# Mutations in a minibinder against the acetolactate synthase small subunit

The starting design is a 64-residue minibinder modelled with one strand and one helix against the small subunit of bacterial acetolactate synthase.

Target sequence: MKEEYILTVYSENHIGLLTRITNVFTRRKTNIDSLTVSESALQGVFKFTIVVHCTDAMAKKLVSQIEKQIDVLKAFYHTNDEMIFQEIALYKVPIEPIYESDKIEQIVRRAGARILEITKDYVVIEKTGHKEDTQALFEELNEFKVMQFIRSGRVALMRDPIERLSEFLKERDAFLTSLD

Starting design: SRQEALIAAVKLLAQELGFTVSVSVDEGDITVTVTKDNDDDDDDDDNKIIAELAIAALEILRSS

Binder strand 2 pairs with a target strand, with binder I30, V32, V34 and K36 making backbone hydrogen bonds to target E39, V37, L35 and D33. In the following loop, binder D42 meets target N31. Helix 2, from binder N47 to R62, covers a largely nonpolar surface that includes target I15, L18, T22, I32, L35 and F46.

All structures and outcomes here come from computation, not from binding measurements. Each candidate carries mutations in the binder and is compared with the parent sequence, the best design up to that point.

## S22E

With S22E, the model rates the binder less likely to bind. Binder S22, on strand 1, has no stable contact with the target, yet the candidate cannot be placed reliably. The contacts do not explain the loss.

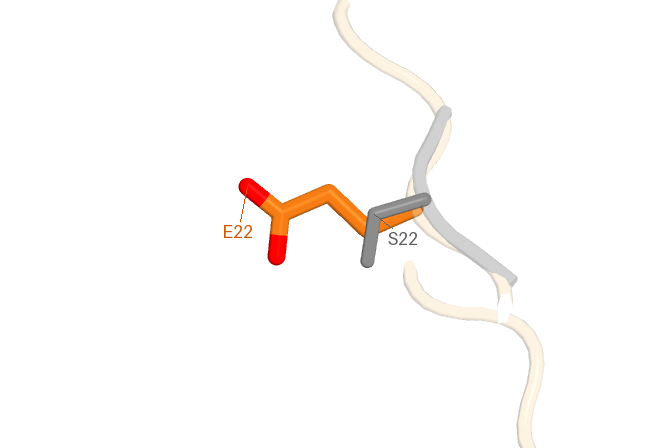
S22E overlaid on the parent pose, with the old side chain gray and the new one orange; target residues, blue in close-ups, are too distant to appear. Each close-up shows one of several predicted models, with close polar atoms joined by dashes; some don't hold up in repeat predictions, and the text doesn't count them.

## A9V

A9V also lowers the predicted likelihood of binding. Binder A9 lies in helix 1 without a lasting target contact, and the candidate's pose is uncertain. Branched valine may suit the helix less well than alanine.

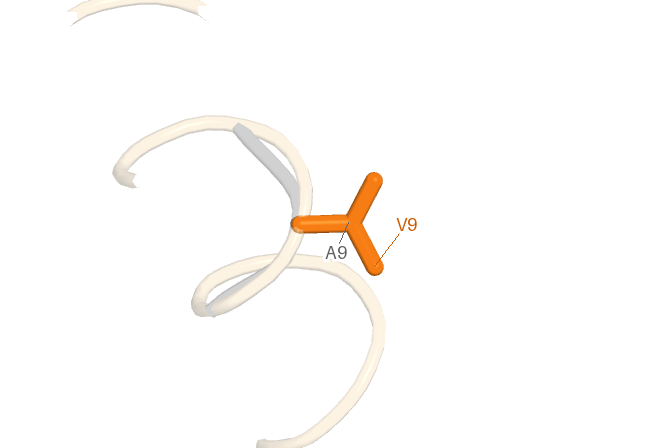
A9V overlaid on the parent pose, with no target residue near enough to draw.

## A8Q/S22E

The A8Q/S22E candidate is less likely to bind, by the model. Neither original residue steadily engages the target, and no dependable pose emerges. Since S22E is unfavorable alone, the effect of A8Q in helix 1 remains unknown.

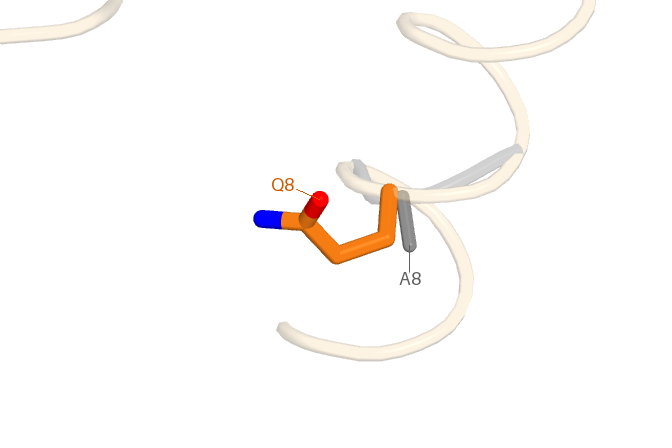
A8Q overlaid on the parent pose, with no target residue in range.

## N47H

N47H makes binding less likely in the model. Binder N47, in helix 2, hydrogen-bonds to target T26 and to the backbone of target T30 and I32, while resting against I32. The histidine candidate has no reliable placement, perhaps because a ring cannot reproduce the bonds of the compact amide.

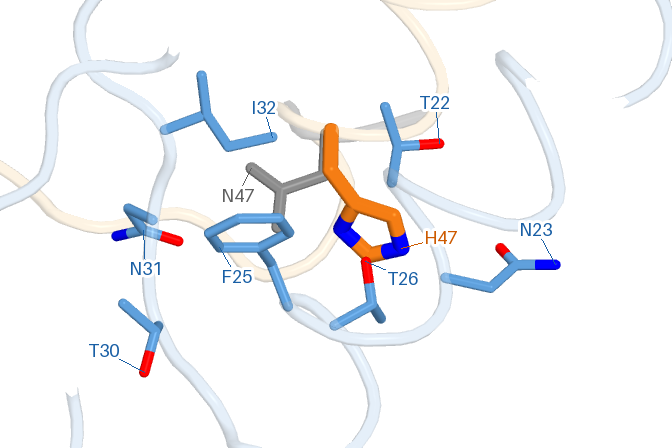
N47H overlaid on the parent pose, near target F25, T26, T30 and I32.

## V34H/A54W

The model judges V34H/A54W less likely to bind. In the parent sequence, binder V34 pairs with the backbone of target L35, and binder A54 just grazes target L18 and L35. The new complex is poorly defined. Larger rings could crowd this region, but neither mutation is tested alone.

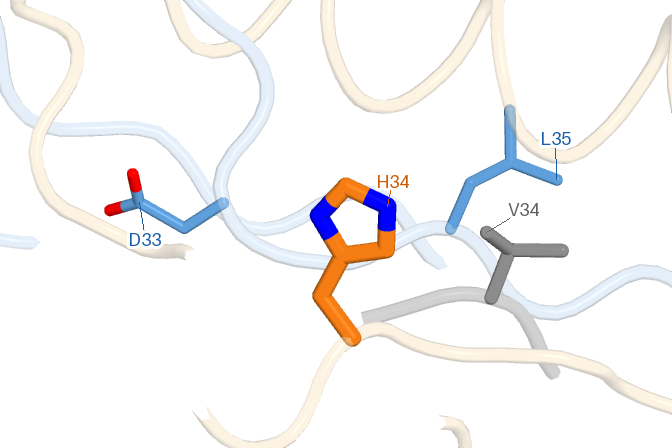
V34H overlaid on the parent pose, beside target D33 and L35.

## N47I

Binding is predicted to be less likely with N47I. The isoleucine side chain cannot make asparagine's hydrogen bonds to target T26, T30 and I32, and the model finds no convincing pose. Together with N47H, this suggests that the site needs a precise arrangement of polar groups.

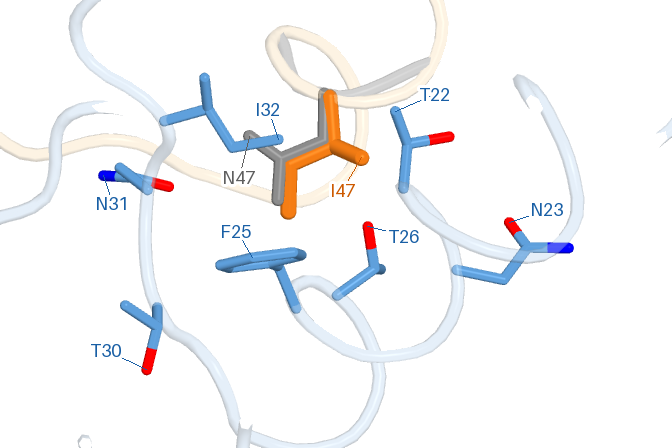
N47I overlaid on the parent pose, near target F25, T26, T30 and I32.

## V34N

V34N leaves the binder less likely to bind, by the model. Asparagine could in principle keep the backbone hydrogen bond to target L35, but the candidate's placement is uncertain. Valine's nonpolar character and preference for strands may help hold that backbone in position.

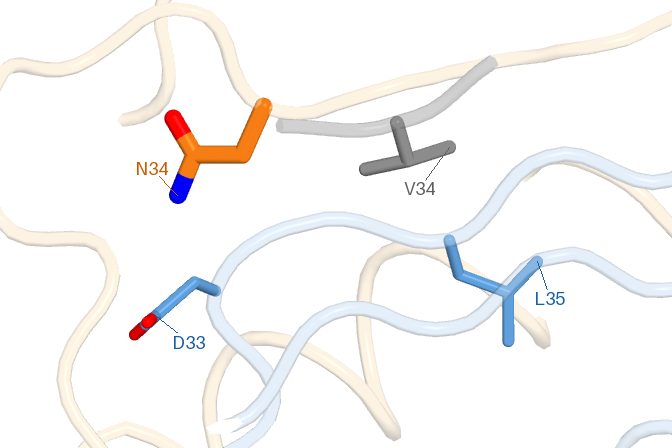
V34N overlaid on the parent pose, beside target D33 and L35.

## D29H/L58V

D29H/L58V leaves the predicted likelihood of binding about the same. Binder D29 lies against target S40 and hydrogen-bonds to the backbone of target A41, whereas histidine only brushes target E39. Binder L58 rests on target I15 and F46, whereas the shorter valine makes only light contact with target V37.

Binder T31 also loses its hydrogen bond to target S38, and binder R62 its links to target N13 and E39. The contacts do not explain why these losses are tolerated. The starting design remains the parent sequence.

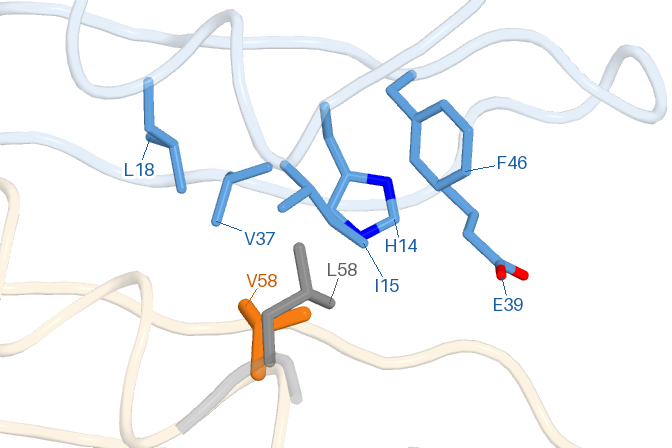
L58V among target I15, L18, V37, E39 and F46.

## D42Y

By the model, D42Y makes the binder far more likely to bind. The original loop aspartate touches and hydrogen-bonds to target N31. Tyrosine lies across target K29, T30 and N31 and hydrogen-bonds to the backbone of target T26. Its broad ring and polar tip plausibly suit this target loop.

Nearby, binder D44 gains a salt bridge with target K29, and the backbone of binder D40 bonds to target N31. Binder L58 gains contact with target L18 and loses it with F46. This candidate becomes the parent sequence.

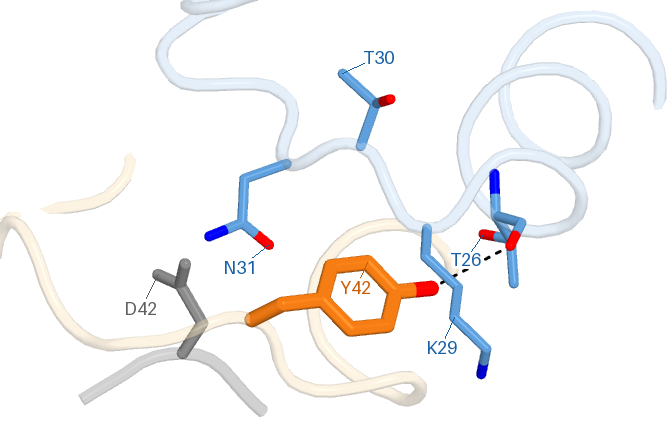
D42Y with the old binder overlaid on the new pose, beside target T26, K29, T30 and N31.

## L58Q

The L58Q candidate is far less likely to bind, according to the model. Binder L58 now sits against target I15, L18 and V37, and glutamine yields no trustworthy pose. A polar amide probably suits this hydrophobic patch poorly, whereas the valine tolerated earlier alongside D29H is still nonpolar.

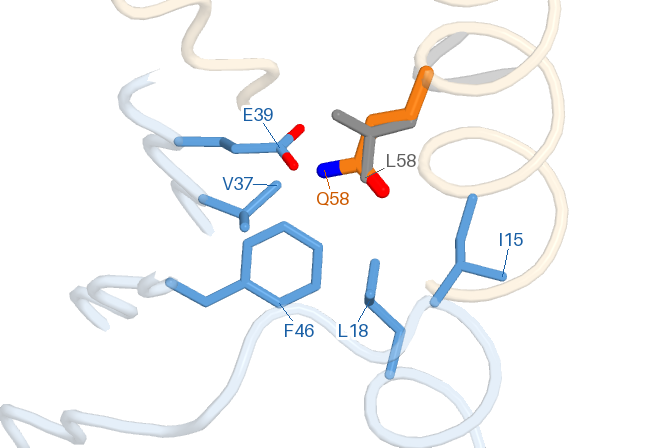
L58Q overlaid on the parent pose, among target I15, L18, V37 and F46.

## A51Q

A51Q sharply reduces the modelled likelihood of binding. Binder A51, in helix 2, sits against target T22, and the candidate has no well-defined pose. The helix may approach too closely here to accommodate a longer side chain.

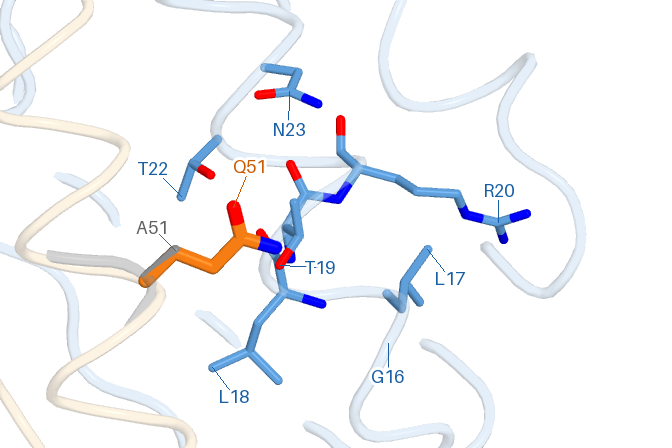
A51Q overlaid on the parent pose, near target L18, T19, T22 and N23.

## V34F/A51R

With V34F/A51R, binding is far less likely in the model. The mutations affect both the strand position paired with target L35 and the helix position facing target T22, and the candidate cannot be placed with confidence. Added bulk at either site could be responsible.

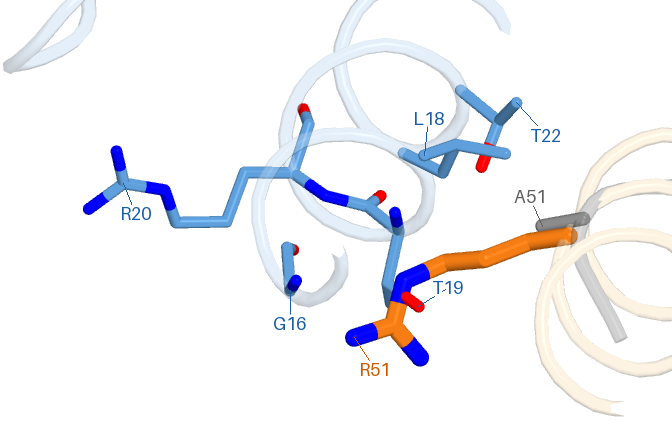
A51R overlaid on the parent pose, near target L18, T19, R20 and T22.

## L13R

The model finds L13R far more likely to bind. Neither leucine nor arginine at this helix 1 position makes a persistent target contact, so the contacts offer no explanation. An effect on the binder's own fold or net charge is possible. L13R joins D42Y in the parent sequence.

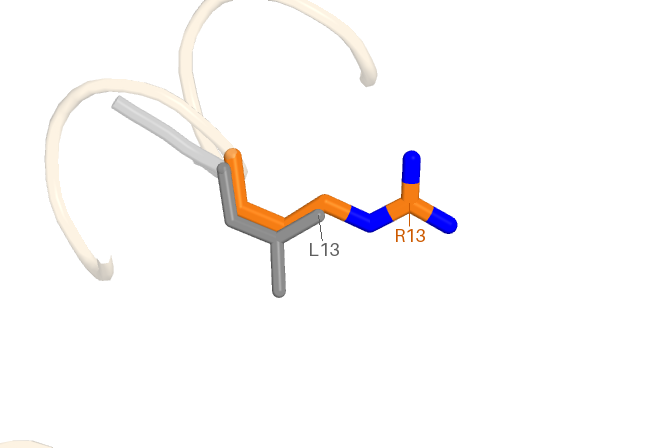
L13R, with no target residue close enough to show.

## A51E

A51E makes the binder much less likely to bind, by the model. Glutamate replaces the methyl group facing target T22, and the pose becomes unreliable. Neutral, positive and negative replacements all occur in unfavorable candidates, although arginine comes with V34F. Size or polarity therefore seems a likelier cause than the sign of the charge.

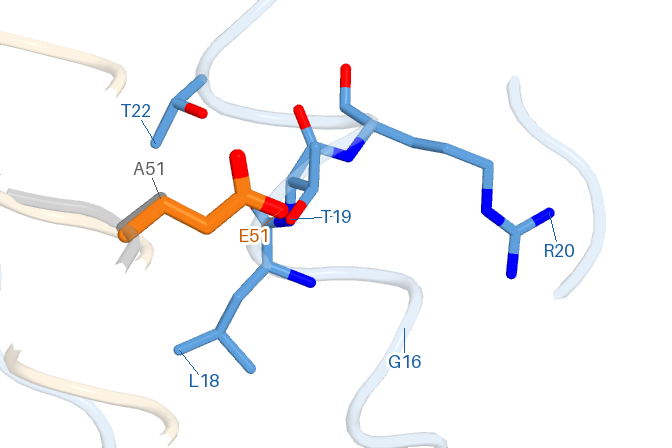
A51E overlaid on the parent pose, near target L18, T19, R20 and T22.

## K36N/D43Q

K36N/D43Q is more likely to bind, in the model's estimate. Binder N36 keeps the strand's backbone hydrogen bond to target D33, and binder Q43, like the loop aspartate it replaces, only skims target N31.

Elsewhere, binder T35 loses its packing against target S34, and binder D39 no longer lies close to the like-charged target D33. Reduced repulsion may account for the gain, but neither mutation can be credited separately. Both are carried forward.

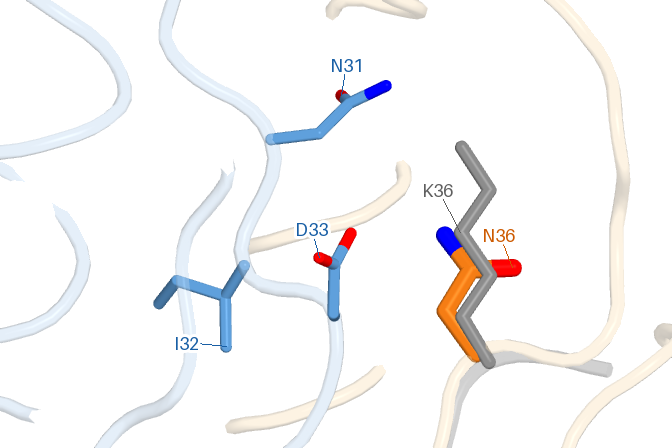
K36N beside target N31, I32 and D33.

## L13R/K36N/D42Y/D43Q

The best design overall carries L13R/K36N/D42Y/D43Q. By the model, it is far more likely to bind than the starting design, and its interface is predicted with confidence.

Final design: SRQEALIAAVKLRAQELGFTVSVSVDEGDITVTVTNDNDDDYQDDDNKIIAELAIAALEILRSS

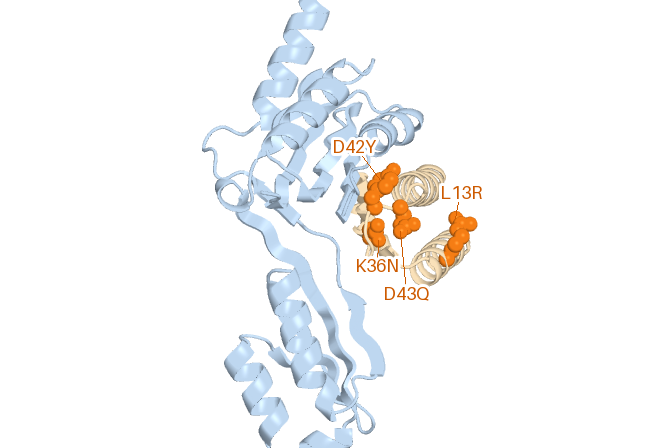
The final complex, with the target pale blue, the binder pale orange and the side chains changed by L13R/K36N/D42Y/D43Q as orange spheres.

## What the predictions favor against this target

The predictions favor a binder strand paired with target residues 33 to 39 through binder positions 30, 32, 34 and 36. The intervening threonines add hydrogen bonds to target S38, T36 and S34. Valine is preferred among the residues tried at binder position 34, while position 36 keeps its pairing with either lysine or asparagine.

On binder helix 2, the favored pattern is a hydrogen-bonding asparagine at 47, a small alanine at 51 and a nonpolar side chain at 58. Binder I50 and I55 extend the hydrophobic face, and R62 forms a salt bridge with target E39, although these binder positions are not varied.

In the binder loop, the model favors tyrosine at 42 against target K29, T30 and N31, accompanied by the salt bridge from binder D44. It also favors K36N with D43Q, and arginine at binder position 13 for reasons the contacts leave open.

The predictions argue against replacing binder N47 or V34, putting long polar side chains at 51 or a polar one at 58, and possibly placing acidic groups near target D33. Binder positions without target contacts also need care, since A9V and S22E each make binding less likely in the model.